Substitutions in a minibinder against SlyX

The target is the SlyX protein from Alphaproteobacteria.

Target sequence: MSDDSTTKMEERIAHLTAAVDDLSDIVATQANEIALLTNRVRMLMEREAEREYDAGGTVPLADQKPPHW

Starting binder, the initial template: MSLEEEFEQLKKEVIENYKKKGLPKSILEAMLKLIENQKKKKLKNYKNYEEKTGSEIVVEIKKALVRIIIDFLRKELLSI

Computed backbone of the complex, before any changes:
Amino acid sequence: MSDDSTTKMEERIAHLTAAVDDLSDIVATQANEIALLTNRVRMLMEREAEREYDAGGTVPLADQKPPHW
Amino acid sequence: MSLEEEFEQLKKEVIENYKKKGLPKSILEAMLKLIENQKKKKLKNYKNYEEKTGSEIVVEIKKALVRIIIDFLRKELLSI
């Protein structure tokens, strides 16, 4: 077999190995950021639902003076 | 459907492409090694994450991001 052709393919596979690792790092970082944001949205939505439930579920937030924020 | 099945499907595609193009066997072995190493890394990380978190939406997002890696490998390996 041609050593030159095989060497070029081997070099490309080595490049792909490095590129996959670089892409994997980016993907992992983005996944962690998405997980953090998703959890914060969930917590805020749960707090808002509890606030509406405790107040009888009908108090308009726009008309209510914020108690301590 | 499962990430394991998708990695195995990629191996099948790489084997068929090797036969079709008449690639050197050493090149096939390098490609299959790369795929197997990535499969082990991604499945280990996915299982560890699934066990630590209760958020199904976050697990599905991580799974989709791993599929981006698989699609990248498919495009690049089949073009060799």

All structures and binding outcomes here come from computational prediction, and none has been measured.

The first candidate is I80D, at the binder's C-terminus, where Ile80 rests against target Met9 and Arg12. It is predicted to destabilize the complex severely, and no reliable binding mode emerges. Although aspartate could in principle pair with the arginine, the position probably needs a nonpolar side chain to cover the methionine.

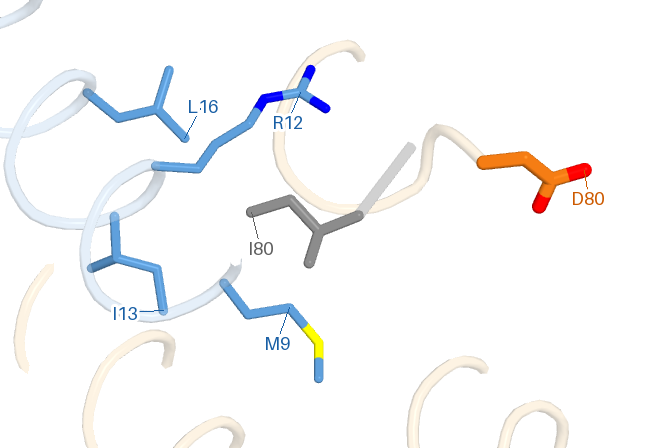
I80D, laid onto the template's pose near target Met9, Arg12, Ile13 and Leu16, with the old side chain gray, the new one orange and target residues blue. Only one of the repeated predictions is pictured each time, with dashes for its possible hydrogen bonds; the text goes by what most predictions agree on, which may be fewer bonds.

D71E lengthens an acidic residue in binder helix 3 that has no lasting contact with the target. Predicted binding is unchanged. Glu71 also stays clear of the target and keeps the same charge. The template is retained.

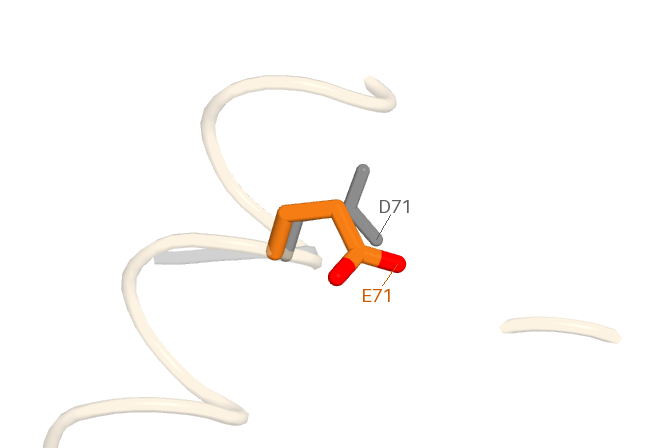
D71E, with no target residue close enough to draw.

Next is P24N+K25P+K42F+Y49I. The binder's loop residue Pro24 lies against target Met9. In helix 2, Lys25 makes no regular contact, Lys42 hydrogen-bonds to target Ser24, and Tyr49 grazes target Ala35. Predicted binding is reduced. Asn24 only brushes target Thr6, Phe42 leans on target Ser24 and Val27, and Pro25 and Ile49 sit apart from the interface. Binder Lys41 switches its salt bridge from target Asp21 to Asp25. Uncovering the methionine may contribute, but the four effects cannot be separated.

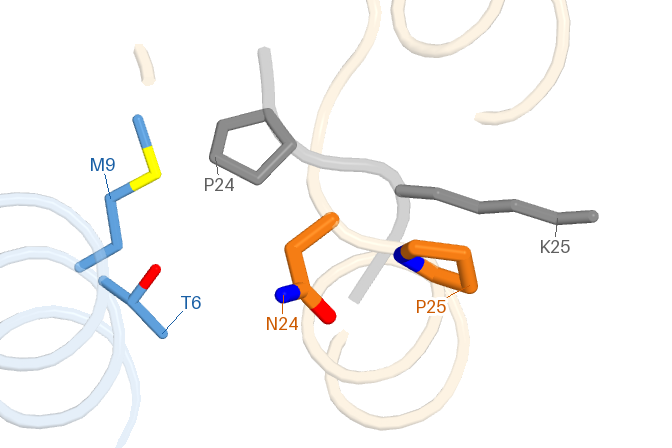
P24N and K25P, with target Thr6 and Met9.

I69Y alters a helix 3 residue that meets target Leu23. The substitution is predicted to be highly damaging, leaving the binder without a dependable placement. A larger ring with a polar hydroxyl probably fits poorly where two aliphatic side chains meet.

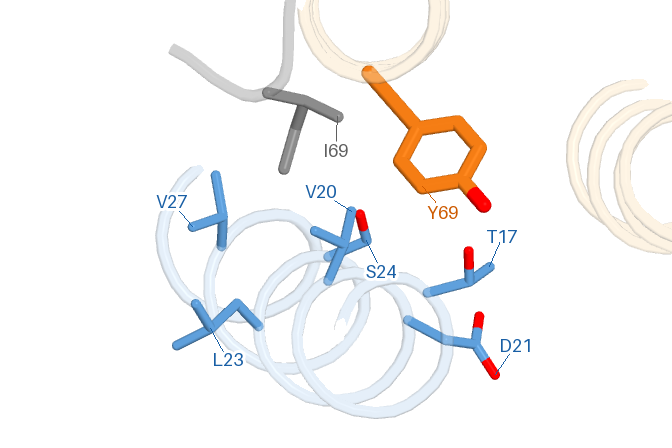
I69Y, with target residues including Val20, Leu23 and Val27.

In K41N, asparagine replaces the helix 2 lysine that forms a salt bridge with target Asp21. This is predicted to be tolerated, with no real gain, so the template stays. Asn41 makes no persistent contact. The salt bridge thus appears dispensable, as ion pairs exposed to water often are.

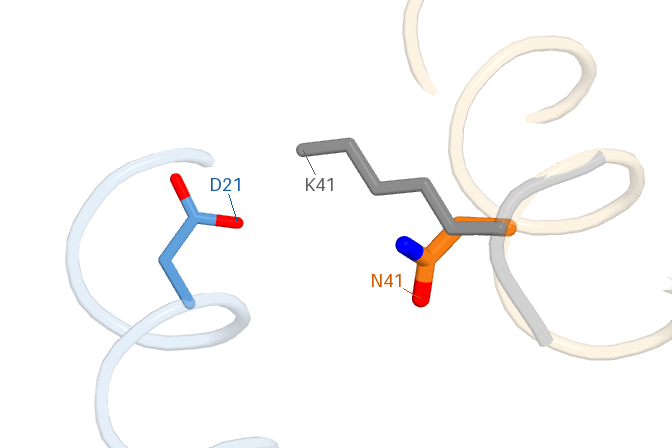
K41N, with target Asp21.

The candidate P24F+L34S+L73D+E76F changes four contacting residues. Binder Pro24 touches target Met9, Leu34 in helix 2 touches target Leu16 and Thr17, and Leu73 and Glu76 in helix 3 touch target Val20 and Leu16, respectively. Predicted binding is sharply reduced, and the arrangement of the chains becomes uncertain. Placing serine and aspartate against a hydrophobic surface is a plausible cause, though neither is tested alone.

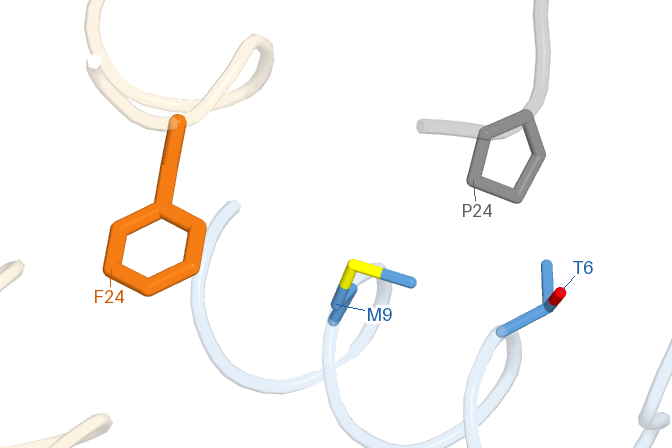
P24F, laid onto the template's pose, with target Thr6 and Met9.

P24N+D71K replaces the binder proline next to target Met9 and reverses the charge of Asp71, which lies off the interface. The pair is predicted to destabilize the complex strongly, and no trustworthy pose is found. All three candidates lacking Pro24 fare poorly, suggesting that its rigid, nonpolar ring matters. Each has other substitutions, however, and Lys71 may share the blame here.

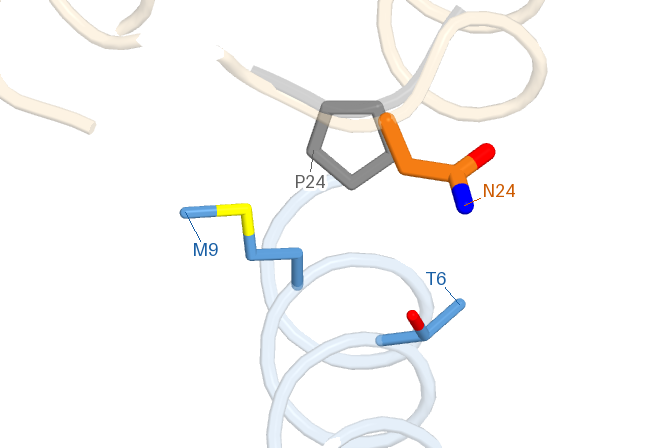
P24N, with target Thr6 and Met9.

Q38K+L65Y involves two binder helices. Gln38 in helix 2 sits against target Val20, and Leu65 in helix 3 against target Val27 and Ala31. The combination is predicted to be very damaging, with no well-defined complex. A charge beside the valine or a rigid ring at position 65 could each disturb the fit.

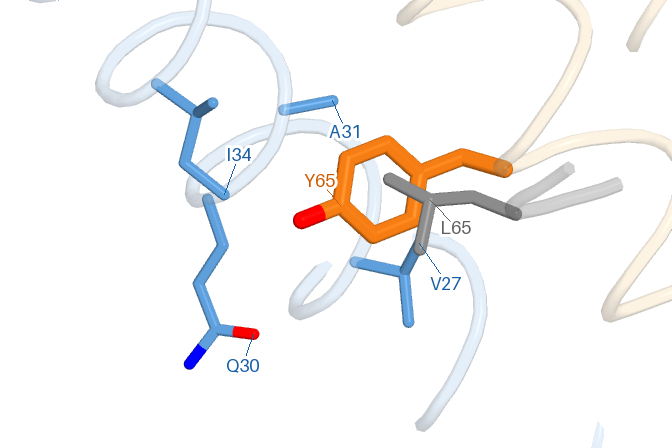
L65Y, with target Val27, Gln30, Ala31 and Ile34.

L34T+Q38H changes residues one turn apart in binder helix 2, which together touch target Leu16, Thr17 and Val20. Predicted binding is greatly reduced, and the binder cannot be positioned with confidence. Threonine is shorter than leucine and less favorable in a helix, so it may cover this patch poorly, but the histidine could also be responsible.

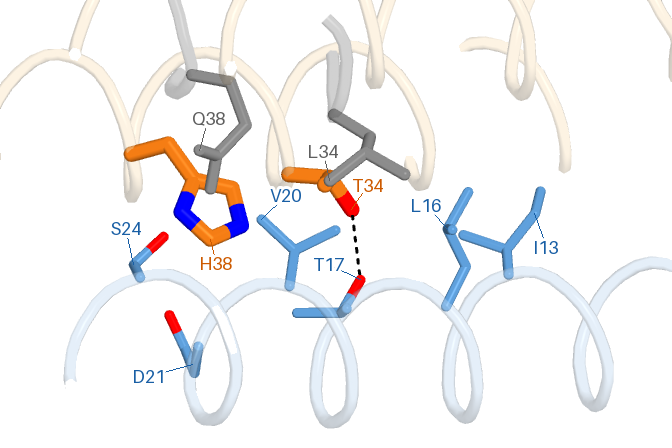
L34T and Q38H, with target residues including Leu16, Thr17, Val20 and Asp21.

L65K puts lysine in place of the helix 3 leucine that contacts target Val27 and Ala31. It is predicted to stabilize the complex and becomes the template. Lys65 keeps both contacts and adds target Ala28. Nearby, binder Ile57 and Ile61 take over contacts with target Thr38 and Ala31, and binder Ile68 reaches target Val27. Lysine's flexible hydrocarbon stem can probably do the leucine's packing while its charged tip stays in water.

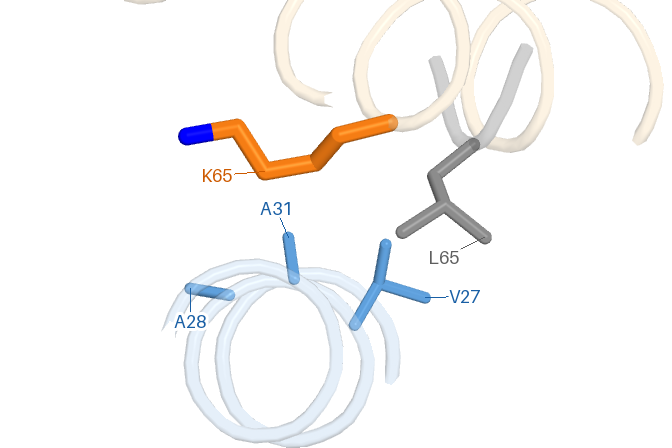
L65K, with target Val27, Ala28 and Ala31.

S26M+L34I lies in binder helix 2, where Ser26 skims target Thr6 and Glu10, and Leu34 contacts target Leu16 and Thr17. The candidate is predicted to be severely damaging and yields no credible docked structure. Isoleucine is as hydrophobic as leucine but branches closer to the backbone, so shape may matter at position 34. An effect of Met26 cannot be excluded.

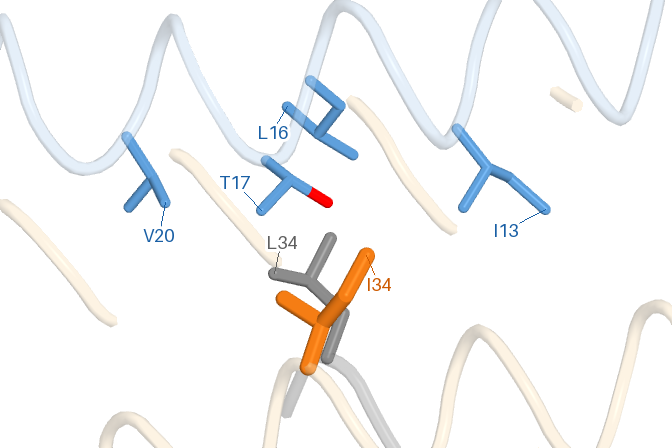
L34I, with target Ile13, Leu16, Thr17 and Val20.

Y49F removes the hydroxyl from a helix 2 tyrosine that has no consistent target contact in this template. Predicted binding is essentially unchanged, and Phe49 likewise stays off the target, so the hydroxyl seems to add little at this stage. Tyrosine is kept.

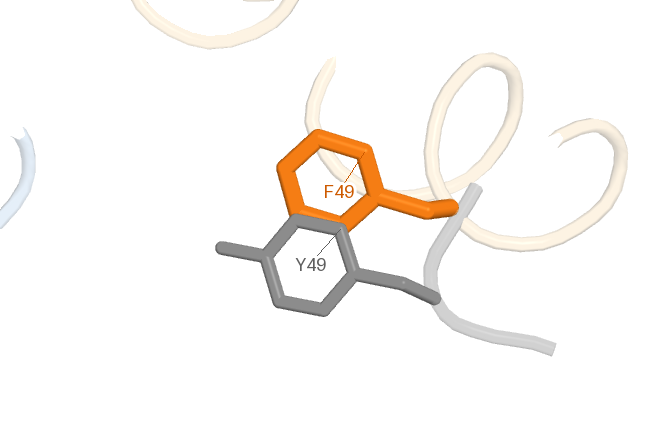
Y49F, with no target residue within drawing range.

The next candidate is L10V+A30K+I61D+D71E. Binder Leu10 in helix 1 and Asp71 are away from the interface, Ala30 in helix 2 touches target Ile13, and Ile61 in helix 3 touches target Ala31, Ile34 and Ala35. The set is predicted to be advantageous, and all four substitutions enter the template. Lys30 spans target Glu10 and Ile13, Asp61 retains only target Ile34, and Val10 and Glu71 remain out of contact. Binder Lys65 shifts from target Ala28 to Gln30, and binder Val58 recovers target Thr38 from Ile57. Lysine's reach and positive charge near a glutamate may help, but only D71E has been tried alone, without effect. The contacts suggest no benefit from Asp61.

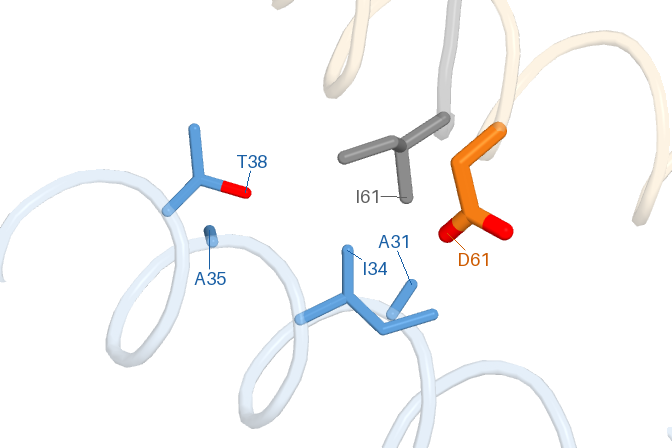
I61D, with target Ala31, Ile34, Ala35 and Thr38.

K52I+K62F replaces two binder lysines: Lys52 in helix 2, which has no stable target contact, and Lys62 in helix 3, which now lies against target Ala31. Predicted binding is improved, and both are carried into the template. Ile52 stays off the target, while Phe62 settles on target Val27. Binder Tyr49 now meets target Ala31, which Lys65 leaves as it forms a hydrogen bond to target Gln30. Binder Val58 moves from target Thr38 to Ile34. Burial of the valine beneath an aromatic ring is an attractive explanation, although Ile52 could act indirectly.

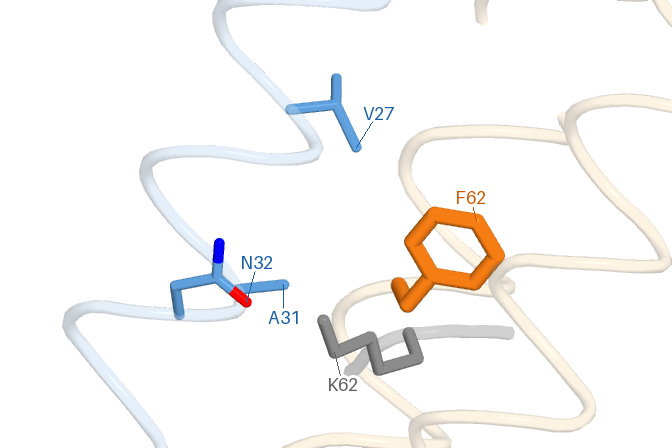
K62F, with target Val27, Ala31 and Asn32.

K41H+L77Y changes the binder lysine paired with target Asp21 and a helix 3 leucine touching target Leu16. It is predicted to destabilize the complex. His41 loses the salt bridge, and binder Gln38 loses a hydrogen bond to the same aspartate. Tyr77 still touches target Leu16, but binder Leu34 and Leu73 no longer do, the latter shifting to target Val20. Since K41N is tolerated in an earlier template, crowding by the tyrosine is the likelier, though unproven, cause.

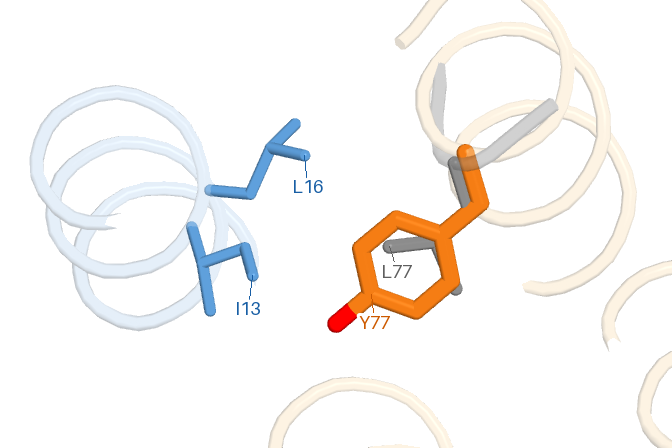
L77Y, with target Ile13 and Leu16.

In L34P+K42E+K65F+F72L, the original binder residues all touch the target: Leu34 at Leu16 and Thr17, Lys42 at Ser24, Lys65 at Val27 and Gln30, and Phe72 in helix 3 at Leu16, Ala19, Val20 and Leu23. Predicted binding is reduced, and the template stands. Pro34 keeps only target Thr17, Phe65 only target Val27, and Leu72 only target Leu16 and Val20, while Glu42 preserves the hydrogen bond to target Ser24. Binder Lys30 gains a salt bridge to target Glu10, but binder Pro24 and Ile27 lose packing. Thinner hydrophobic coverage and a proline within helix 2 probably outweigh the added polar contact.

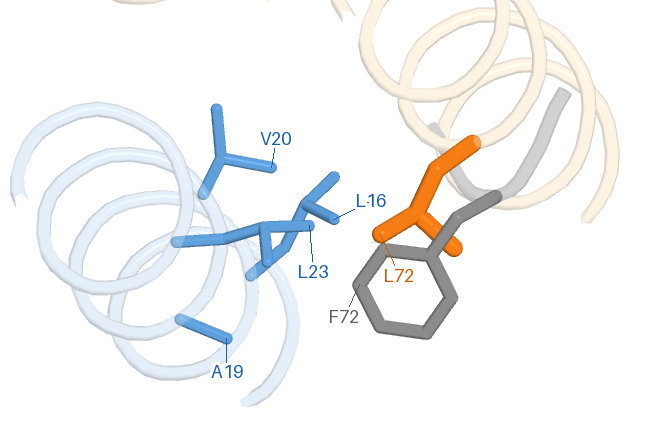
F72L, with target Leu16, Ala19, Val20 and Leu23.

The best design carries L10V+A30K+K52I+I61D+K62F+L65K+D71E. It has a confidently modelled interface and is predicted to bind far better than the starting binder.

Final sequence: MSLEEEFEQVKKEVIENYKKKGLPKSILEKMLKLIENQKKKKLKNYKNYEEITGSEIVVEDFKAKVRIIIEFLRKELLSI

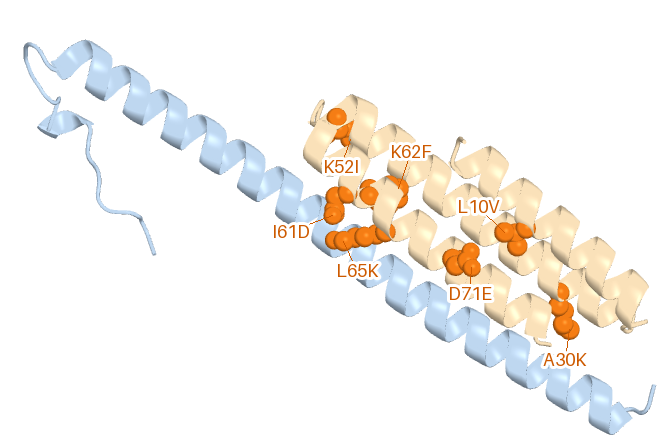
The final complex, with the target pale blue, the binder pale orange and side chains that differ from the start as orange spheres.

The predictions favor a binder that covers the target's helical stripe of Met9, Ile13, Leu16, Val20, Leu23 and Val27 with closely fitting nonpolar side chains. Binder Leu23, Pro24, Ile27 and Ile80 surround target Met9, and binder Ile27 and Met31 cover target Ile13. Leucines at binder positions 34, 73 and 77 gather on target Leu16, while the broad ring of binder Phe72 extends from there to target Leu23, where binder Ile69 joins it. Single substitutions argue against aspartate at position 80 and tyrosine at 69. Combined ones suggest, less firmly, keeping binder Pro24, Leu34, Gln38, Phe72, Leu73 and Leu77.

Where nonpolar and polar target residues adjoin, the predictions favor long side chains that can serve both. Binder Lys65, by target Val27 and Gln30, is the one gain isolated on its own. Binder Lys30, by target Glu10 and Ile13, and the aromatic Phe62, on target Val27, each belong to a favorable combination, whereas aromatic rings at position 65 appear only in unfavorable ones. The salt bridge from binder Lys41 to target Asp21 seems optional, and the predictions give no reason to trade hydrophobic fit for extra charge pairs.